# Editing a nanobody against 3-dehydroquinate dehydratase

Target, 3-dehydroquinate dehydratase from Syntrophotalea carbinolica: MKKVLVLHGINLNMFGKRDPAHYGTTTLKEIDARISEWAAELGFEVECFQTNHEGEMASRIHAAHEENVDAVVINAGAWTHYSYGIADALAILKAPIVEVHMSNIHAREEFRHHSVIAGLAKGQICGFGVDSYHLGLIAASNLIKVEN

Starting binder, a 119-residue nanobody: QLQLVESGGGLVQPGGSLRLSCEASGFTFSNYVDYWYRQAPGKQRELVAFIDNRGKTRYADSVKGRFTISRDNAKNTVYLQMNSLRPEDTAIYYCAKLVFVGGGFDQYWGKGTPVTVSS

The two are predicted to dock like this:
Amino acid sequence: MKKVLVLHGINLNMFGKRDPAHYGTTTLKEIDARISEWAAELGFEVECFQTNHEGEMASRIHAAHEENVDAVVINAGAWTHYSYGIADALAILKAPIVEVHMSNIHAREEFRHHSVIAGLAKGQICGFGVDSYHLGLIAASNLIKVEN
Amino acid sequence: QLQLVESGGGLVQPGGSLRLSCEASGFTFSNYVDYWYRQAPGKQRELVAFIDNRGKTRYADSVKGRFTISRDNAKNTVYLQMNSLRPEDTAIYYCAKLVFVGGGFDQYWGKGTPVTVSS
Repeated sequence: MKKVLVLHGINLNMFGKRDPAHYGTTTLKEIDARISEWAAELGFEVECFQTNHEGEMASRIHAAHEENVDAVVINAGAWTHYSYGIADALAILKAPIVEVHMSNIHAREEFRHHSVIAGLAKGQICGFGVDSYHLGLIAASNLIKVEN
Repeated sequence: QLQLVESGGGLVQPGGSLRLSCEASGFTFSNYVDYWYRQAPGKQRELVAFIDNRGKTRYADSVKGRFTISRDNAKNTVYLQMNSLRPEDTAIYYCAKLVFVGGGFDQYWGKGTPVTVSS
């Protein structure tokens, strides 16, 4: 069975616990539960991982390379805009990378318009709230099937 | 030159029905997913329904049982049948494609068609 790794970056453990006007009331635990349901319906195995520590994220990406995961869906949080360490770790992967964001980052502050991940990703999905993950999984599923 | 054009929106009373159409032109790709999303003023985009290249469909919980997505490949047209409409379905409805080419994907969407559900 094909495997997709879903990575949640810095601060994303606080979804549903802070700032409901911007991010809604859905917790990360609830998002991961929806991701599991969507993955089962799409016919692949999924693992979700979140950390606030850049080094731990890099190490998890290195492990994903050794495990030969079939695709990565990543919301790197603020790391999206400045972390060349995360970008360099992602560049090691052979698997397709799908970048997702719950908000429309291109409609926010100027510094959020730039993604150090975008050039490594097969595409970017933003601005659909929790559904950004749903569309991201659909894209990952399709990318995995094309490469067969 | 790639174009998606929505039609069929309008004003309808609660409990009514509408059928939205999305005609695609200039798309020569064989690998894609079609979807509808909607956006009300001041709200974030909401995925409503999608249909993959094999015909498998999915729906947002809020529309399940009331909306049906379908596709006519001969006409390059995607439909959204909306039944039992409610005031909270009021939004601009957009059809969209995820197109898979060159080992990645791009998104396309139309200009939208407004739907108002009101007495």

The site combined a helical face (Leu135, Ile138, Ala139, Asn142, Leu143) with a neighbouring strand and loops, from Lys122 to Phe128, and had Glu41 on one flank. The nanobody met it with its three binding loops, CDR1 to CDR3, and its framework.

Residues are numbered sequentially, not by an antibody scheme, and each design was compared with the best so far, called the reference. All structures and outcomes were computed, and none was measured by experiment.

## Phe29→Ser

With Phe29→Ser, the binder was predicted to hold the target about as firmly as before. Neither side chain at this CDR1 position made a lasting contact, which probably explains why the ring was dispensable. The starting design remained the reference.

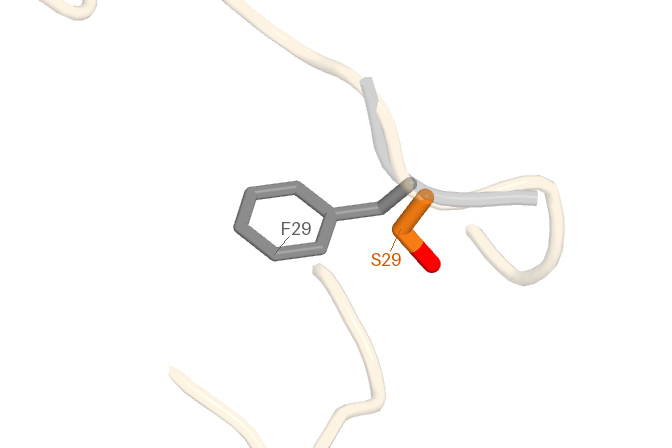
Phe29→Ser, with the old side chain gray and the new one orange; target residues, blue in close-ups, are too distant to appear. Only one of the repeated predictions is pictured each time, with dashes for its possible hydrogen bonds; the description keeps to bonds found in a majority of the models.

## Asn31→Leu, Tyr35→Met, Phe100→Leu and Gly103→Val

The variant carrying Asn31→Leu, Tyr35→Met, Phe100→Leu and Gly103→Val engaged the target far less strongly in the model and was dropped. In the reference, Asn31 hydrogen-bonded to target Asn142, Tyr35 lay against target Phe128 and Leu135, and Phe100 covered target Ala139, Asn142 and Leu143. Losing an amide and two rings may have loosened this fit, but the variant had no reliable placement, and no single edit could be blamed.

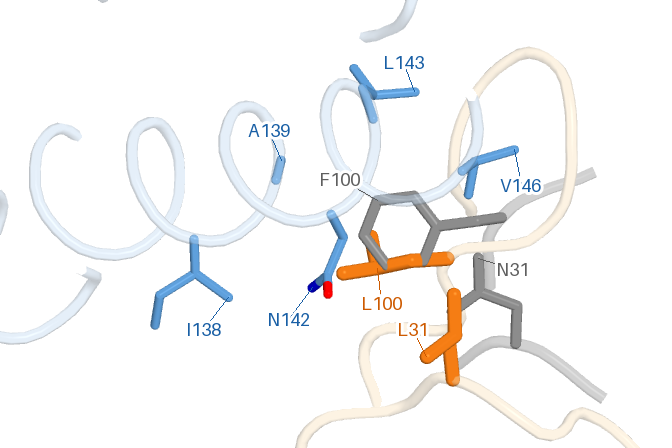
Phe100→Leu and Asn31→Leu, with target Ile138, Ala139, Asn142 and Leu143.

## Tyr35→Phe, Lys56→His, Gly104→Trp and Phe105→Gln

There was reason to expect much weaker binding from Tyr35→Phe, Lys56→His, Gly104→Trp and Phe105→Gln, and they were discarded. In CDR3, Phe105 had nestled among target Val98, Ile125, Ala139 and Leu143, while Lys56 in CDR2 had bonded to the backbone of target Glu41. The new pose was uncertain, and the effects of the edits could not be separated.

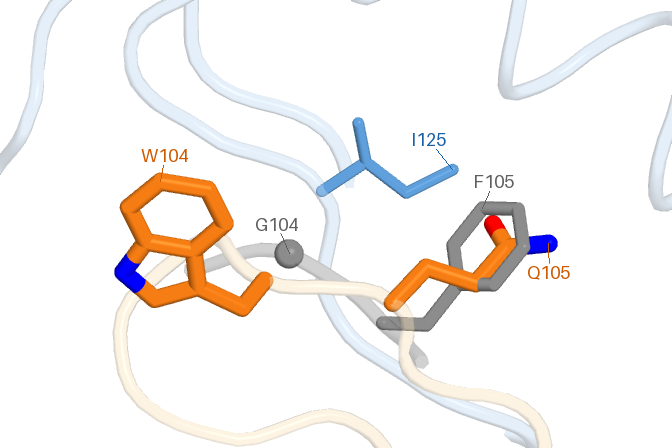
Phe105→Gln and Gly104→Trp, with target Ile125 and the old binder overlaid on the new pose.

## Phe105→Gln

Once Phe105→Gln alone was in the sequence, predicted affinity was far lower, so the reference stood. No dependable pose remained. Glutamine could in principle keep the backbone hydrogen bond to target Lys122, but its polar amide is a poor substitute for a ring among aliphatic side chains. Phe105 therefore appeared to be a hydrophobic anchor.

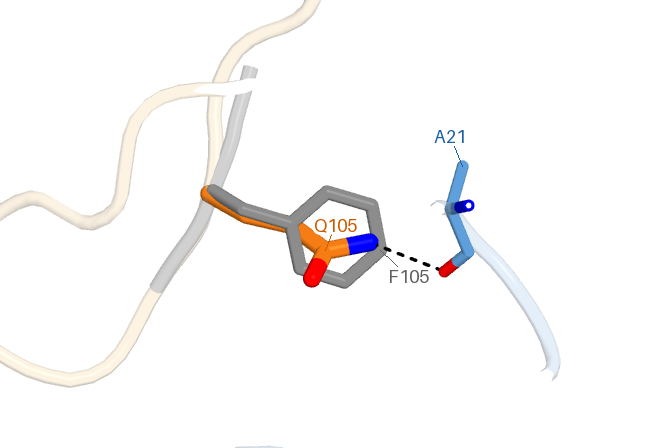
Phe105→Gln, with target Ala21 and the old binder overlaid on the new pose.

## Gly104→Asp

With Gly104→Asp, the modelled binder held the target far less firmly, and the edit was rejected. Gly104 had only grazed target Lys122 and Leu143, yet replacing it left the complex unresolved, despite the prospect of pairing aspartate with lysine. CDR3 may need glycine's small size or backbone freedom to seat the adjacent Phe105.

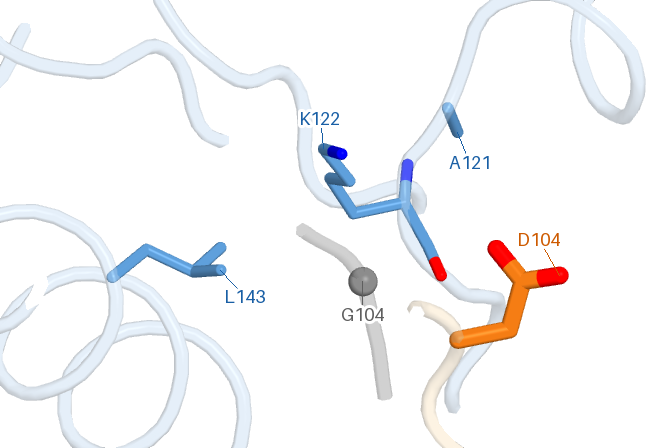
Gly104→Asp, with target Ala121, Lys122 and Leu143.

## Phe100→His and Phe105→Met

The Phe100→His and Phe105→Met variant was predicted to engage the target much less strongly than the reference, which was retained. Both phenylalanines had rested on target Ala139 and Leu143, whereas their replacements could not be placed with confidence. Histidine is more polar and methionine more flexible, and either difference might have spoiled the fit.

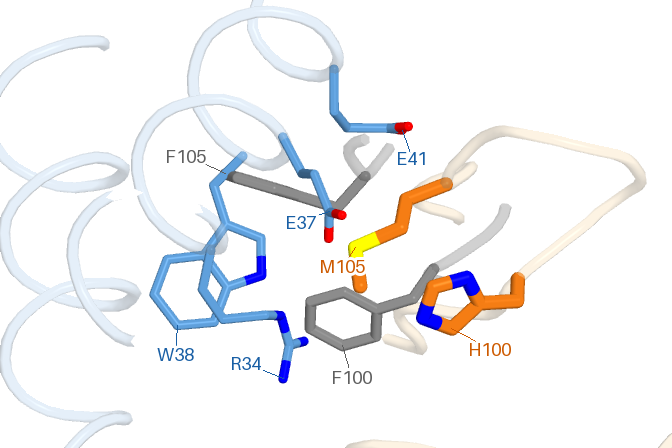
Phe105→Met and Phe100→His, with target Arg34, Glu37, Trp38 and Glu41 and the old binder overlaid on the new pose.

## Tyr32→Ser and Leu98→Ile

Tyr32→Ser and Leu98→Ile were expected to make binding slightly stronger, and this design became the reference. Position 32 in CDR1 had no steady partner either way. In CDR3, Leu98 had brushed target Leu135, and Ile98 brushed Ile125 as well, so its different branching may have suited this nonpolar surface, although neither edit was tested alone.

Elsewhere, framework Gln44 and Arg45 gained hydrogen bonds to the backbone of target Ala21 and Gly127, respectively, while Leu47 lost its bond to target Asp131.

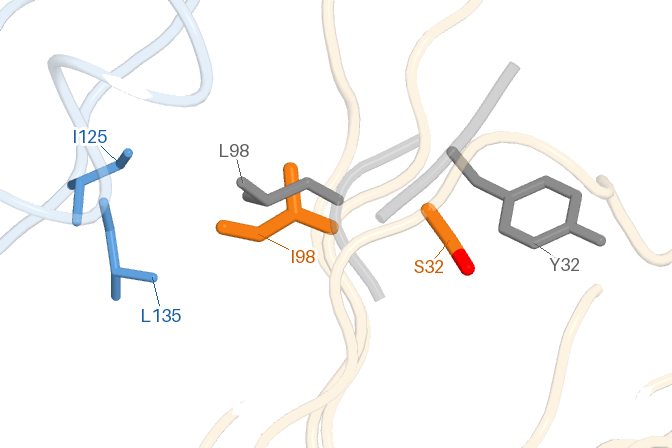
Leu98→Ile and Tyr32→Ser, with target Ile125 and Leu135.

## Lys56→Arg and Arg58→Tyr

Once Lys56→Arg and Arg58→Tyr were in CDR2, computed affinity was essentially unchanged, and the pair was not kept. Position 56 traded a salt bridge with target Glu41 for a hydrogen bond to its backbone. Tyr58 kept the contact with target His134 and added a hydrogen bond to Asp131. Binder Tyr35 and Leu47, however, lost their packing against target Leu135, so gains and losses may have cancelled.

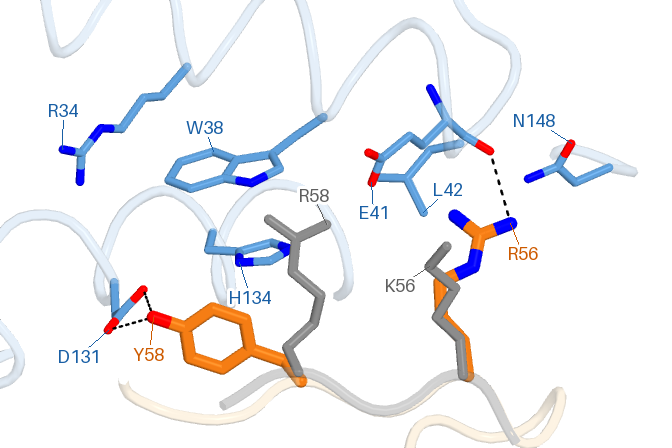
Arg58→Tyr and Lys56→Arg, with target residues including Glu41, Asp131 and His134.

## Val33→Ile, Lys56→Arg, Arg58→His and Gln107→Leu

With Val33→Ile, Lys56→Arg, Arg58→His and Gln107→Leu, the binder was predicted to hold the target far less firmly, and the design was set aside. In the reference, Lys56 paired with target Glu41 and Arg58 leaned on target His134, while Val33 and Gln107 made only glancing contacts. Without a trustworthy new pose, the contacts did not explain so large a loss.

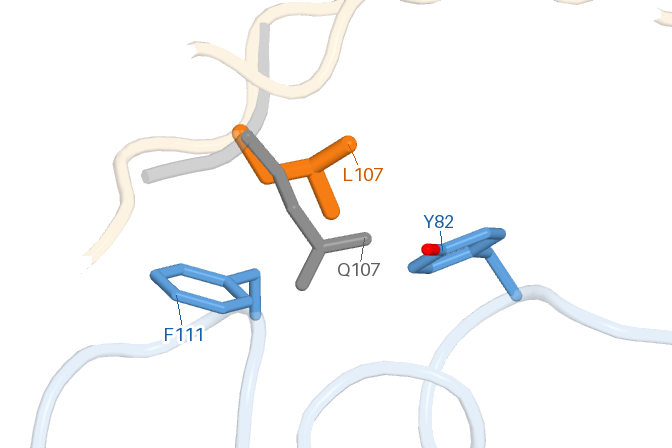
Gln107→Leu, with target Tyr82 and Phe111 and the old binder overlaid on the new pose.

## Tyr35→Val, Asn53→Gln, Arg54→Met and Phe105→Lys

The variant with Tyr35→Val, Asn53→Gln, Arg54→Met and Phe105→Lys engaged the target far less strongly in the model and was abandoned. It found no convincing pose. Asn53 had hydrogen-bonded to target Asn142, and Arg54 had formed a salt bridge with target Glu41. A charge in place of Phe105 was a plausible cause, given the glutamine result, but was not isolated.

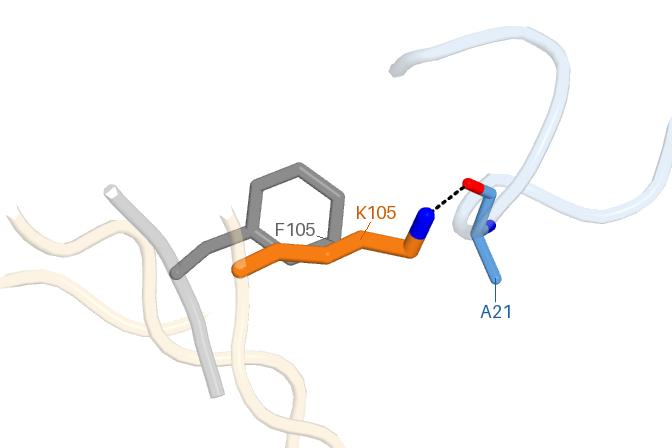
Phe105→Lys, with target Ala21 and the old binder overlaid on the new pose.

## Val33→Ile, Tyr35→Val, Lys56→Arg and Arg58→His

There was reason to expect stronger binding from Val33→Ile, Tyr35→Val, Lys56→Arg and Arg58→His, and all four entered the reference. In CDR1, the longer Ile33 settled against target Ile138, which valine had only skimmed, and Val35 preserved tyrosine's contacts with target Phe128 and Leu135. Arg56 and His58 touched the target only lightly, giving up the salt bridge from position 56.

Binder Ile98 also closed on target Ile125, and Phe105 regained a backbone hydrogen bond with target Lys122 that the previous reference lacked. A closer nonpolar fit may have outweighed the lost charge pair, but the credit belonged to the set.

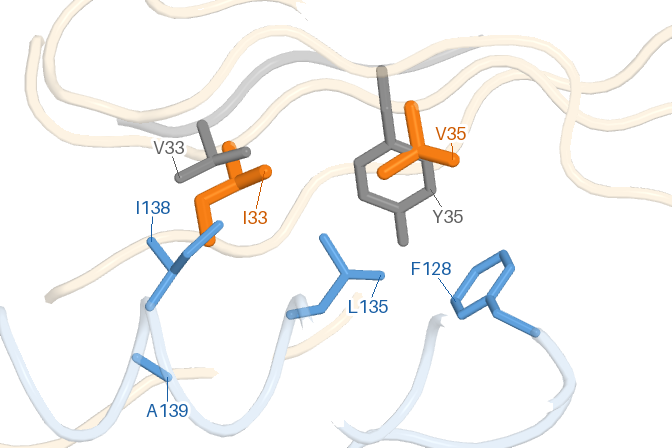
Tyr35→Val and Val33→Ile, with target Phe128, Leu135, Ile138 and Ala139.

## Val35→Tyr, Phe100→Ser, Gly104→Trp and Phe105→Glu

Once Val35→Tyr, Phe100→Ser, Gly104→Trp and Phe105→Glu were present, predicted affinity was far lower, and the reference stayed. The rings that had covered target Ala139 and its neighbours gave way to polar groups, while positions 35 and 104 gained bulk. Any of these changes could have accounted for the lack of a credible pose.

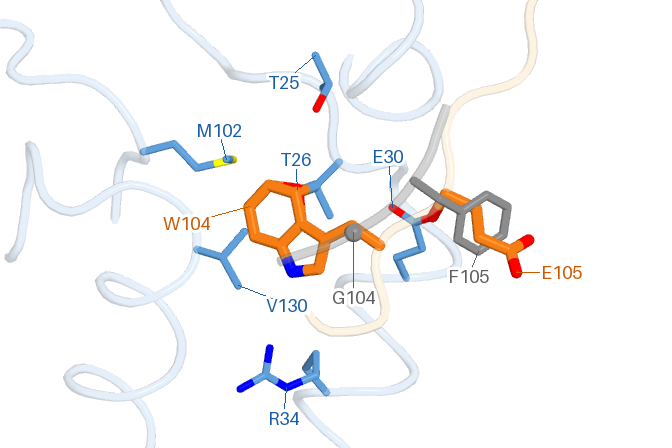
Phe105→Glu and Gly104→Trp, with target residues including Glu30, Arg34 and Met102 and the old binder overlaid on the new pose.

## Gly103→Asn

With Gly103→Asn, the modelled binder held the target about as firmly, and the edit was not adopted. Asn103 turned a faint contact with target Glu147 into a hydrogen bond, but binder Asn31 lost its bond to target Asn142. Hydrogen bonds that compete with water often yield little, which may have applied here.

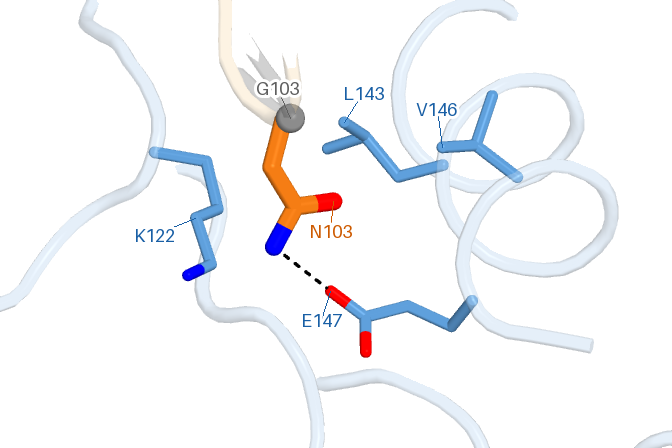
Gly103→Asn, with target Lys122, Leu143, Val146 and Glu147.

## Gln107→Leu

The Gln107→Leu variant was predicted to engage the target slightly more strongly and became the reference. This CDR3 position exchanged a hydrogen bond to the backbone of target Cys126 for light contacts with Gln124, Ile125, Cys126 and Phe128. Leucine may have suited that largely nonpolar stretch.

This design differed from the discarded one containing Leu107 only in having Val35 instead of Tyr35. In that background, valine mattered greatly, perhaps by relieving crowding near target Phe128.

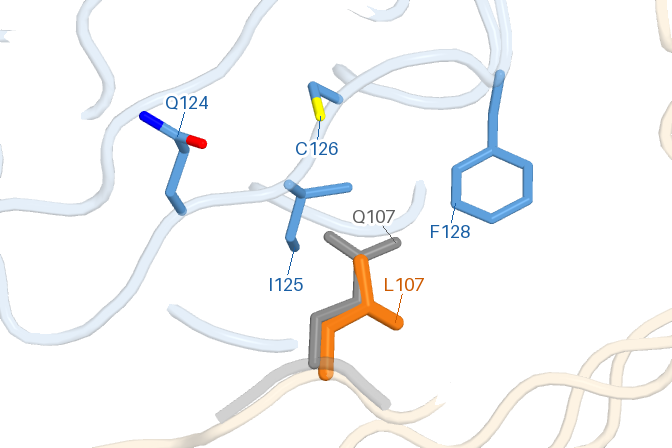
Gln107→Leu, with target Gln124, Ile125, Cys126 and Phe128.

## The final design and the target's preferences

The best design carried Tyr32→Ser, Val33→Ile, Tyr35→Val, Lys56→Arg, Arg58→His, Leu98→Ile and Gln107→Leu. Its interface was modelled with confidence, and its predicted binding was far stronger than at the start.

Final sequence: QLQLVESGGGLVQPGGSLRLSCEASGFTFSNSIDVWYRQAPGKQRELVAFIDNRGRTHYADSVKGRFTISRDNAKNTVYLQMNSLRPEDTAIYYCAKIVFVGGGFDLYWGKGTPVTVSS

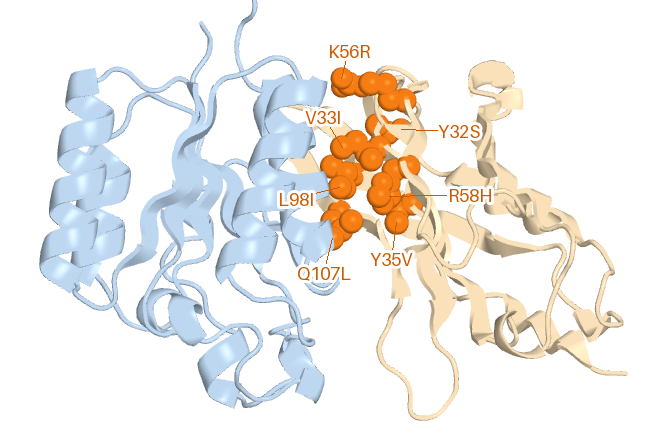
The final complex, with the target pale blue, the binder pale orange and side chains that differ from the start as orange spheres.

The predictions favored a mainly hydrophobic interface, with binder Phe105 among target Val98, Ile125, Ala139 and Leu143, and glycine beside it at 104. Aliphatic Ile33, Val35 and Ile98 covered target Ile138, Phe128, Leu135 and Ile125, supported by binder Phe50 and framework Tyr37, Leu47 and Trp109. Leucine was slightly preferred at 107, and Phe100 seemed worth keeping, although it was never changed alone.

They disfavored a polar replacement for Phe105, aspartate at 104 and, in the final background, tyrosine at 35. Designs that added hydrogen bonds from positions 58 or 103 brought no predicted gain.